The starting design is a nanobody that lays its CDR2, with help from CDR1, CDR3 and the framework, across the strands and loops of a secretion system C-terminal sorting domain-containing protein from unclassified Bacteroidota.

Target, possibly a single domain of that protein: MIVHPNPASSMLFVKLPGGLNALEIRITDIMGKHIQTISPQAAFSELSFPIQLENGLYFIEALNKTSILARQKIMIVK

Starting nanobody: QVQLQESGGGLVQAGGSLRLSCKASGIIFSSYVTTWYRQAPGKERELVALINPNGLIATVDSVKGRFTISRDNVQNTVYLEMNNLKPEDTAVYYCNAYDLRTEEEYWGQGTQVTVSS

Co-folded model of the target and the binder:
């Protein structure tokens, strides 16, 4: 999964590997605590969305109905 | 020079409807991630709805089914249709455009929406 920019501050772009479509993006801290979920009105392979996160390390996960399709660590630097 | 100008705000009774407009000059909205935010007095600015360049949209749960974001590429305008308005929707509404290529961000000055009971 491509996640850009990294480090990030106010916006994230995600692109799934070829052939994969997600229903939502989930952001957690490194301890696994839920921070943010974005669920567009249709399945997607690319999505850009705003974030309001404190500085630190997070996981970004792309999900379909029940499975994590991709997962990547990102750094937030405001 | 890039400018985003919101319009369509005002005073409306609960259950009523408004359509907000955000017209751009200096950019073409179809190349940007466009977002509506709102900020009530004493509260943090919160995301309401977004539209990606490819037309993919998302709305937050608190307004889902009541608010709809759309884009008119001919008029270079993004809209927020607000239906079944509630007093808790009272806020200043801001239009935002984010350039994915340059990571530049533009804000409008905001338009007041006041929902009375």
């Amino acid at each position: 999964m491509i996640v850009h920019p990294n480090p990030a501050s106010s916006m994230l772009f995600v692109k799934l590997p070829g052939g994969l479509n997600a229903l939502e993006i989930r952001i957690t801290d490194i301890m696994g605590k839920h921070i943010q979920t974005i669920s567009p009105q249709a399945a997607f392979s690319e999505l850009s969305f705003p974030i309001q996160l404190e500085n630190g390390l997070y996981f970004i996960e792309a999900l379909n109905k029940t499975s994590i399709l991709a997962r990547q660590k990102i750094m937030i630097v405001k | 020079q890039v400018q985003l100008q919101e319009s369509g705000g005002g005073l409306v009774q609960a259950g009523g409807s408004l359509r907000l407009s955000c017209k751009a000059s200096g950019i073409i909205f179809s190349s940007y991630v466009t977002t509506w935010y709102r900020q009530a007095p004493g509260k943090e600015r919160e995301l309401v709805a977004l539209i990606n360049p490819n037309g993919l949209i998302a709305t937050v749960d608190s307004v889902k089914g009541r608010f709809t974001i759309s884009r008119d590429n001919v008029q270079n305008t993004v809209y927020l249709e607000m239906n079944n308005l509630k007093p808790e929707d009272t806020a200043v509404y801001y239009c935002n455009a984010y350039d994915l290529r340059t990571e530049e961000e533009y804000w409008g000055q905001g338009t007041q929406v006041t929902v009375s009971s």

Numbering is sequential along each chain, with no antibody scheme. CDR2 meets the target's P40–F44 loop and L47–F49 strand, framework residues Y37 and L47 rest against target P50, and V33 of CDR1 and Y98 of CDR3 share target M11. All structures and binding outcomes here come from computation, and none has been measured. Each variant is compared with the parent sequence, the best design up to that point.

L50N changes a CDR2 leucine that lies against target F49. With it present, the binder's hold is predicted to loosen sharply. The variant cannot be placed reliably on the target, perhaps because a small polar amide is a poor partner for phenylalanine.

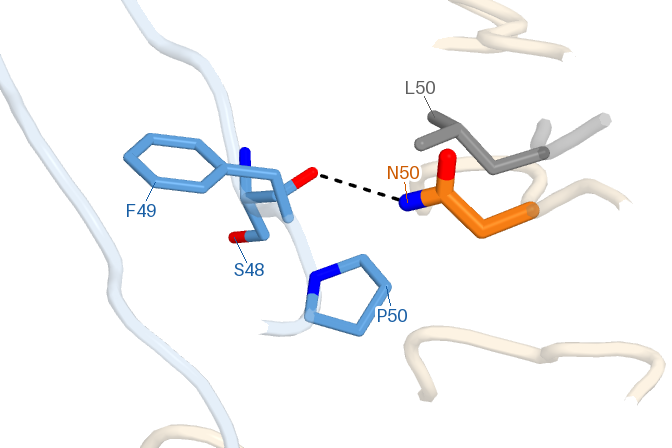
L50N beside target S48, F49 and P50, with the old side chain gray, the new one orange and target residues blue. Only one of the repeated predictions is pictured each time, with dashes for its possible hydrogen bonds; the text counts only contacts that most of the models share.

L50W replaces the same leucine over target F49. Computed against the parent, the outcome is strongly positive for binding. The indole spans target I38, F49 and P50, probably filling a hydrophobic patch that leucine only partly covers. Backbone hydrogen bonds form from binder L47 to target Q52 and from binder G55 to target Q41, while binder Y37 and A58 lose their contacts. L50W joins the parent sequence.

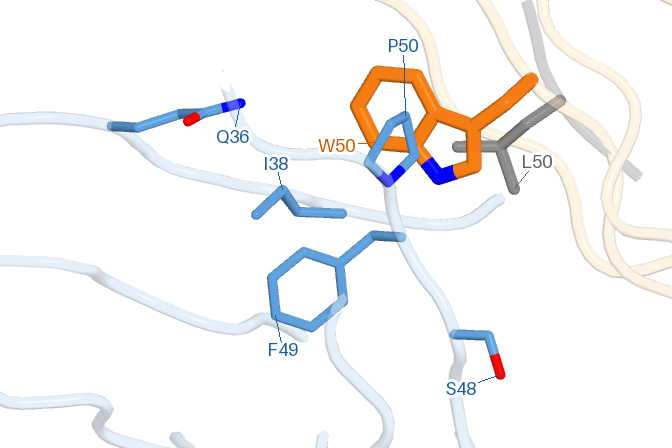
L50W with target Q36, I38, S48, F49 and P50.

Y98I alters the CDR3 tyrosine resting on target M11. Predicted affinity shows a steep decline. Isoleucine still reaches M11 and binder W50 gains a hydrogen bond, but binder L100 leaves target F13. A branched side chain may cover methionine less well than a flat ring.

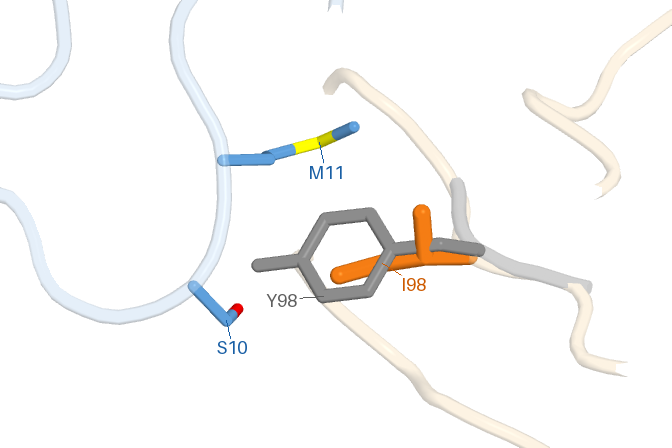
Y98I with target S10 and M11.

I57P changes a CDR2 residue that touches target Q41 and hydrogen-bonds to it through the backbone. The variant is expected to lose affinity. Proline keeps a contact and a backbone bond with Q41, but the bond from binder G55 disappears. Its rigid ring may distort this stretch of CDR2.

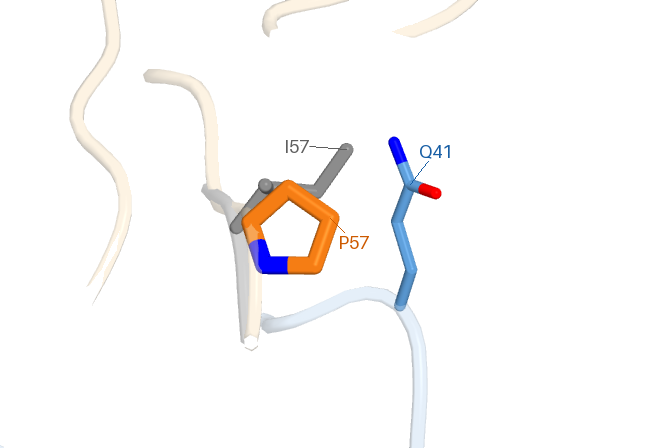
I57P next to target Q41.

Y98R substitutes the tyrosine on target M11. The modelled hold loosens. Arginine also touches M11 and nothing else shifts, so the contacts do not explain the loss, though a flexible, charged chain may suit methionine poorly.

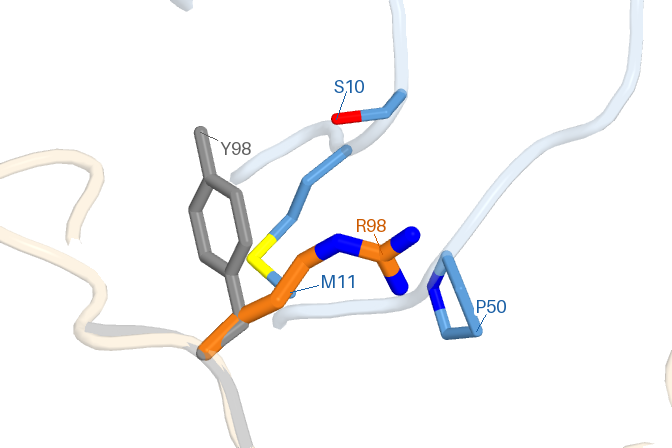
Y98R with target S10, M11 and P50.

I57W replaces the isoleucine alongside target Q41. The computed outcome is positive for binding. Tryptophan lies against Q41 and adds a hydrogen bond between the two backbones, and binder T35 now reaches target P50. The broad ring plausibly shelters the glutamine and steadies the pairing. The parent becomes L50W/I57W.

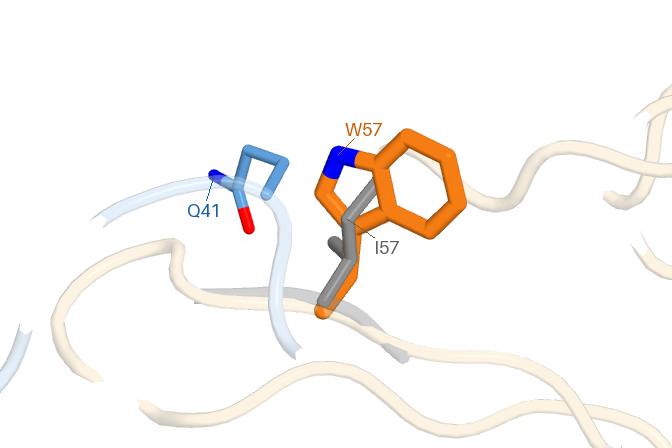
I57W next to target Q41.

Y98I, now on this parent, again replaces the tyrosine against target M11. Predicted affinity declines. Isoleucine keeps that contact and the others are unchanged, which suggests that the way M11 is covered matters.

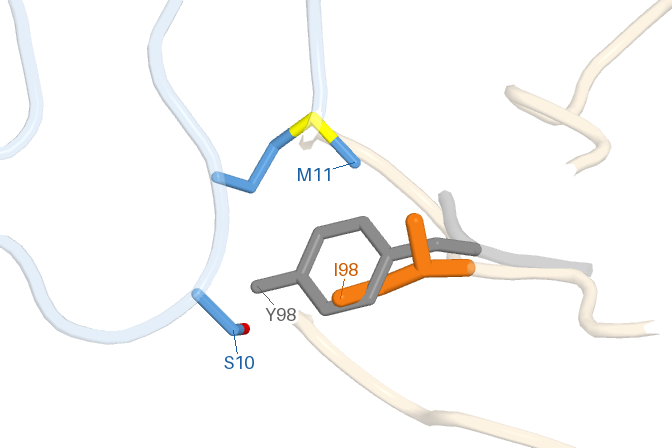
Y98I alongside target S10 and M11.

V33P changes the CDR1 valine touching target M11. The variant is expected to keep about the parent's affinity. Proline, similarly compact, meets target M11 and S48, and binder E103 and E105 reach target P5 and S10. Losses at binder G55 and L100 may offset these gains. The parent keeps valine.

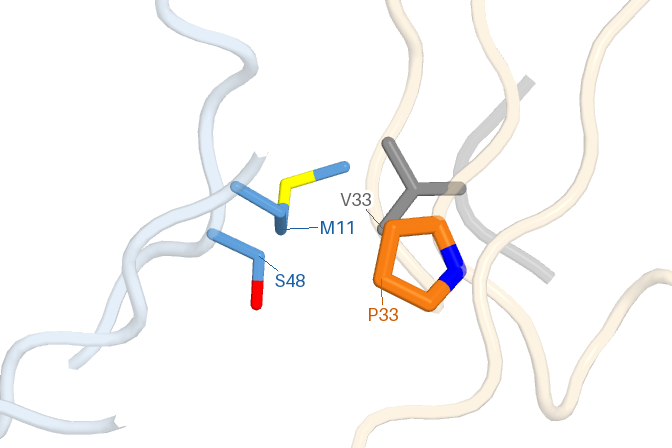
V33P with target M11 and S48.

Y98W exchanges the tyrosine over target M11 for a larger aromatic. The hold is predicted to loosen. The indole touches M11, but binder L100 no longer does, and W57 loses its bond to the backbone of target Q41. Aromaticity alone seems insufficient, and the extra bulk may displace neighbors.

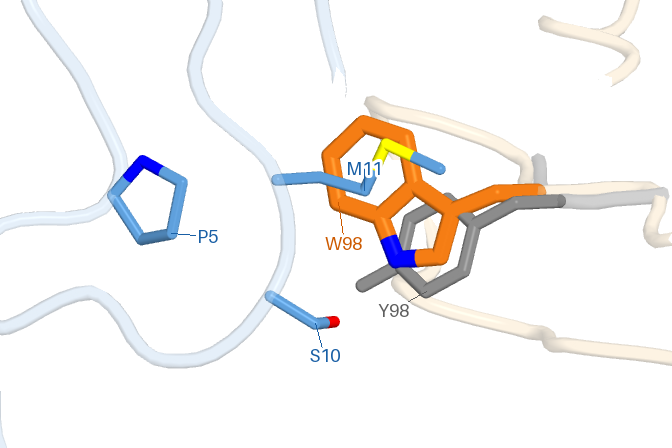
Y98W with target P5, S10 and M11.

L56S changes a CDR2 leucine nestled among target P40, A42, F44 and L47. The computed outcome is strongly negative for binding. Serine only grazes target L47, and binder G55 and W57 each lose a hydrogen bond to target Q41. Leucine likely fills this nonpolar hollow and anchors the adjoining backbone.

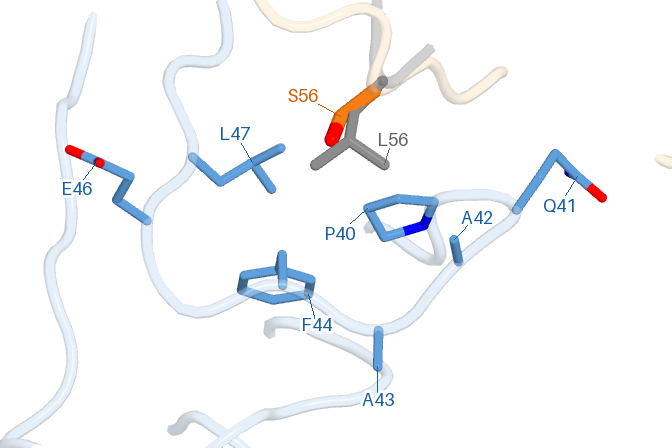
L56S amid target P40–F44, E46 and L47.

W57G removes the side chain that lies along target Q41 while its backbone bonds there. Predicted affinity falls. Glycine retains a backbone bond, but the side-chain contact and the pairing of backbones go, as do binder G55's bond and L56's contact with target P40. This fits a large side chain steadying the segment.

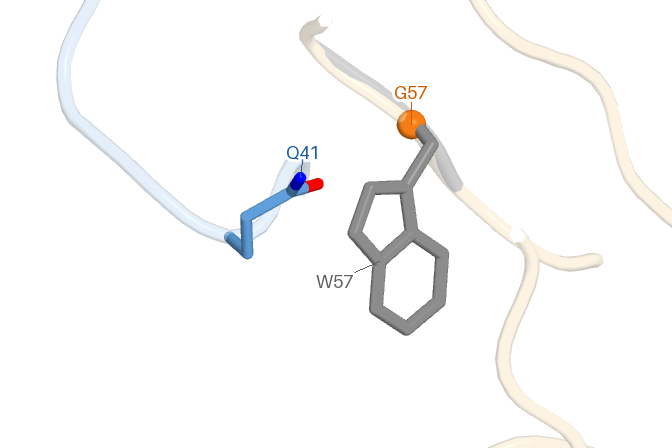
W57G next to target Q41.

L100Y replaces a CDR3 leucine that touches target M11, F13 and S48. The variant is expected to lose affinity. Tyrosine meets target H4 and F13, giving up M11 and S48, and binder W57 loses its bond to the Q41 backbone. Leaving M11 may be part of the cost.

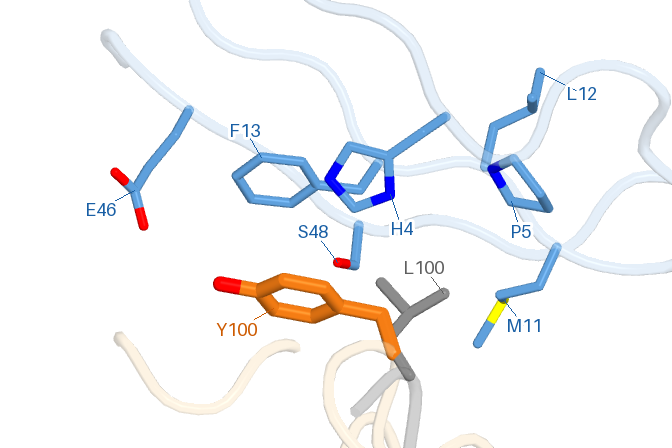
L100Y with target H4, P5, M11, L12, F13, E46 and S48.

N54A trims a CDR2 asparagine that only brushes target E46. The modelled hold tightens. Alanine makes no lasting contact, and binder W50 gains target L47, while binder L47, N52 and L56 lose side-chain contacts with target Q52, S48 and F44, respectively. These changes do not clearly explain the gain, although shedding a poorly paired amide may let CDR2 settle. The parent becomes L50W/N54A/I57W.

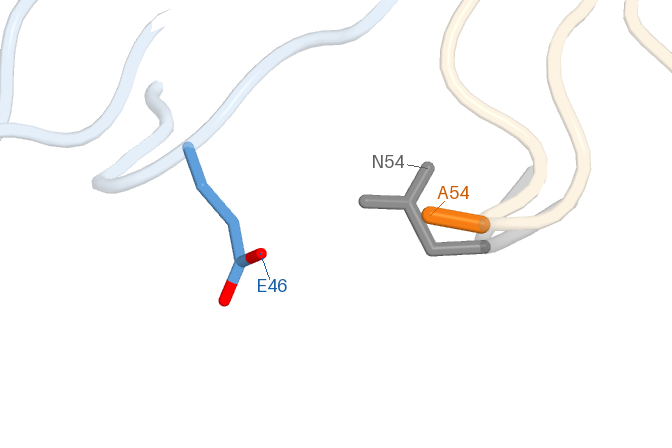
N54A near target E46.

T35D changes the CDR1 threonine against target P50. The computed outcome is strongly negative for binding. Aspartate still touches P50, so the contacts show no cause, but burying a charge against proline's nonpolar ring is probably costly.

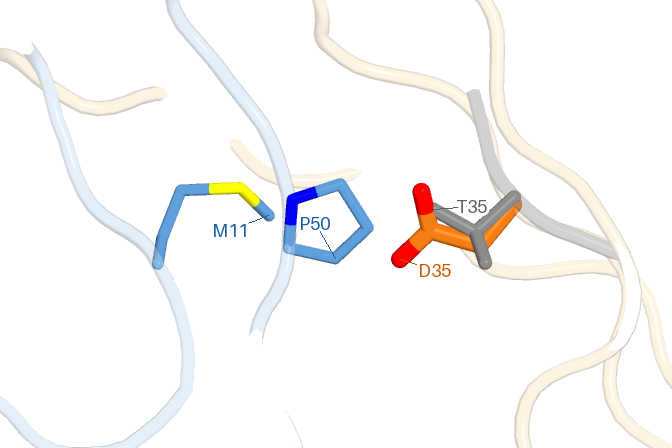
T35D with target M11 and P50.

L56I swaps the leucine contacting target P40, A42 and L47 for its isomer. Predicted affinity shows no real departure from the parent. Isoleucine keeps P40 and L47 but misses A42, binder W50 loses target I38, and some hydrogen bonds to target Q41 lapse. Comparable hydrophobic bulk apparently suffices. Leucine stays.

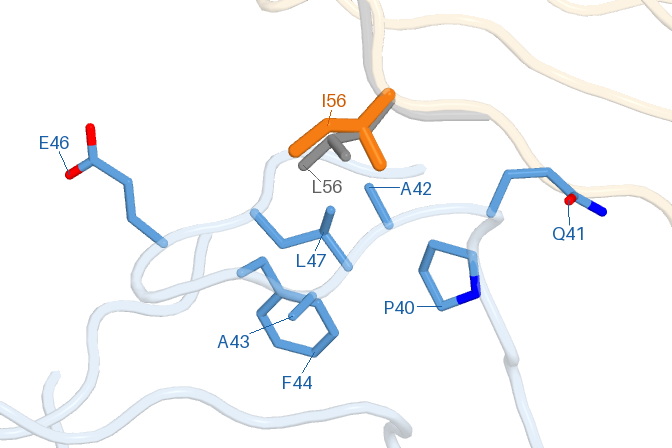
L56I amid target P40–F44, E46 and L47.

V33F enlarges the valine that now touches target M11 and S48. The variant is expected to lose much affinity. The ring additionally reaches target F49 and P50, but binder T35 loses P50 and N52 loses its hydrogen bond to the backbone of target S48. Phenylalanine probably crowds a space suited to valine or proline.

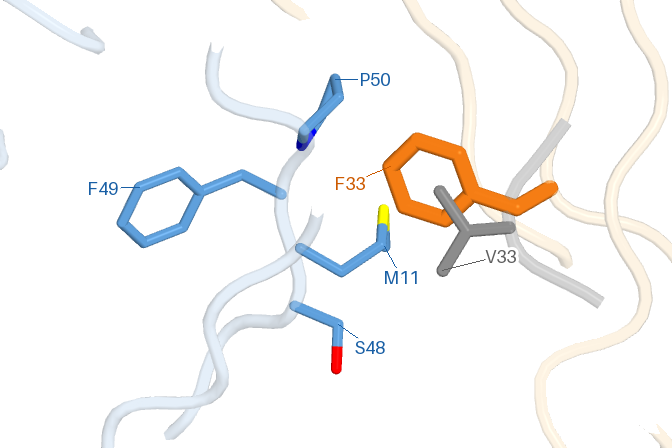
V33F with target M11, S48, F49 and P50.

W50R replaces the tryptophan covering target I38, P40, L47, F49 and P50. The hold is predicted to loosen drastically. No dependable binding arrangement emerges. As with asparagine, a polar group seems ill suited to this hydrophobic patch.

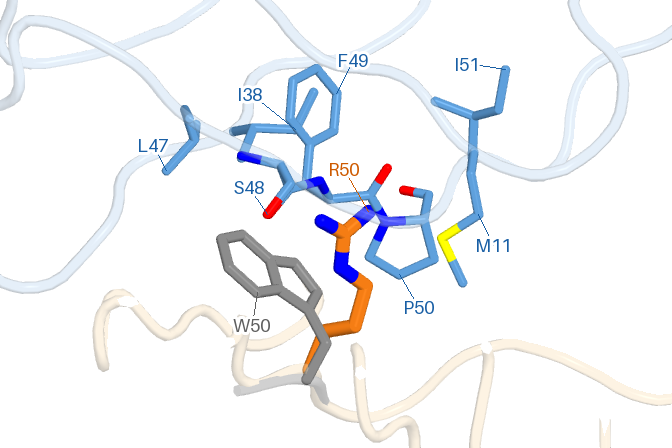
W50R, overlaid on the earlier design's pose, with target M11, I38 and L47–I51.

L100K changes the leucine whose contact in this parent is target M11. The computed outcome is negative for binding. Lysine touches target F13 instead. Like tyrosine, it abandons M11, suggesting that leucine suits the methionine better.

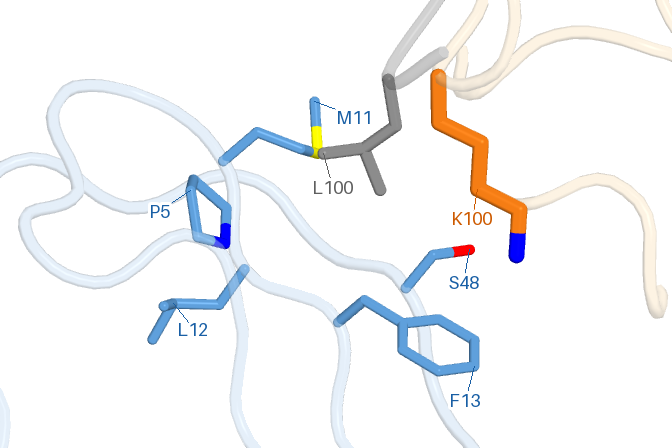
L100K with target P5, M11, L12, F13 and S48.

T35Y enlarges the threonine beside target P50. Predicted affinity drops steeply. The complex cannot be modelled with confidence, and the ring may simply be too large for the gap.

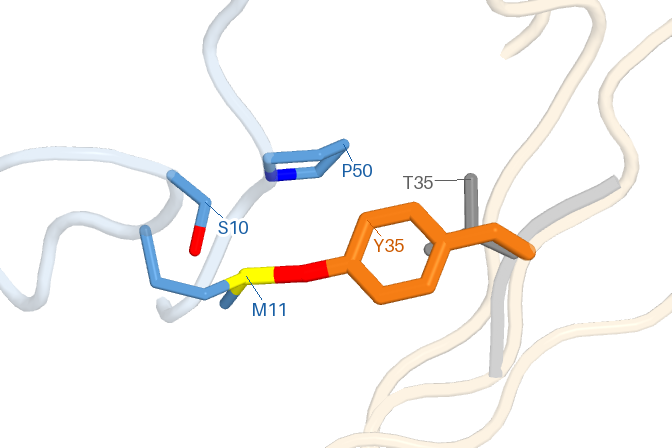
T35Y with target S10, M11 and P50.

The best design overall is L50W/N54A/I57W, with a confidently modelled interface and predicted binding far better than that of the starting design.

Final nanobody: QVQLQESGGGLVQAGGSLRLSCKASGIIFSSYVTTWYRQAPGKERELVAWINPAGLWATVDSVKGRFTISRDNVQNTVYLEMNNLKPEDTAVYYCNAYDLRTEEEYWGQGTQVTVSS

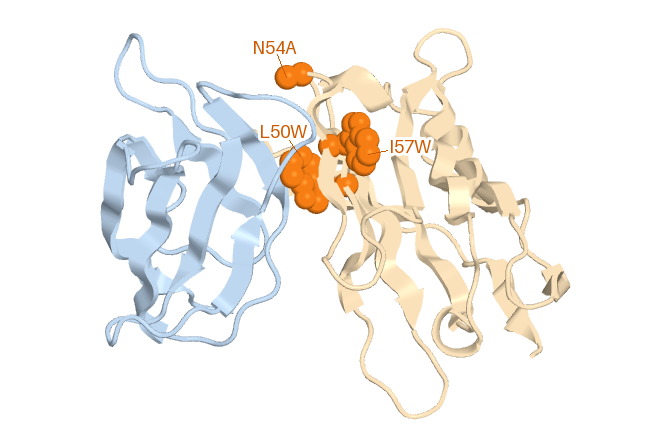
The final complex, with the target pale blue, the binder pale orange and side chains that differ from the start as orange spheres.

The predictions favor a binder whose CDR2 carries the interface. Position 50 wants a large hydrophobic ring, tryptophan, over target I38, P40, L47, F49 and P50. Position 56 wants leucine or isoleucine against target P40 and L47, and position 57 does best with tryptophan along target Q41. Position 54 needs no contact of its own, and alanine is preferred to asparagine. Hydrogen bonds from binder G55 and W57 to target Q41, N52 to target S48, and R45 and L47 to target Q52 border this core.

Around target M11 and P50, the predictions favor fit over size: a compact valine or proline at 33, a small uncharged threonine at 35, tyrosine at 98 and leucine at 100. They disfavor polar or charged side chains at 50, serine at 56, proline or glycine at 57, aspartate at 35, large rings at 33 or 35, and every replacement tried at 98 and 100.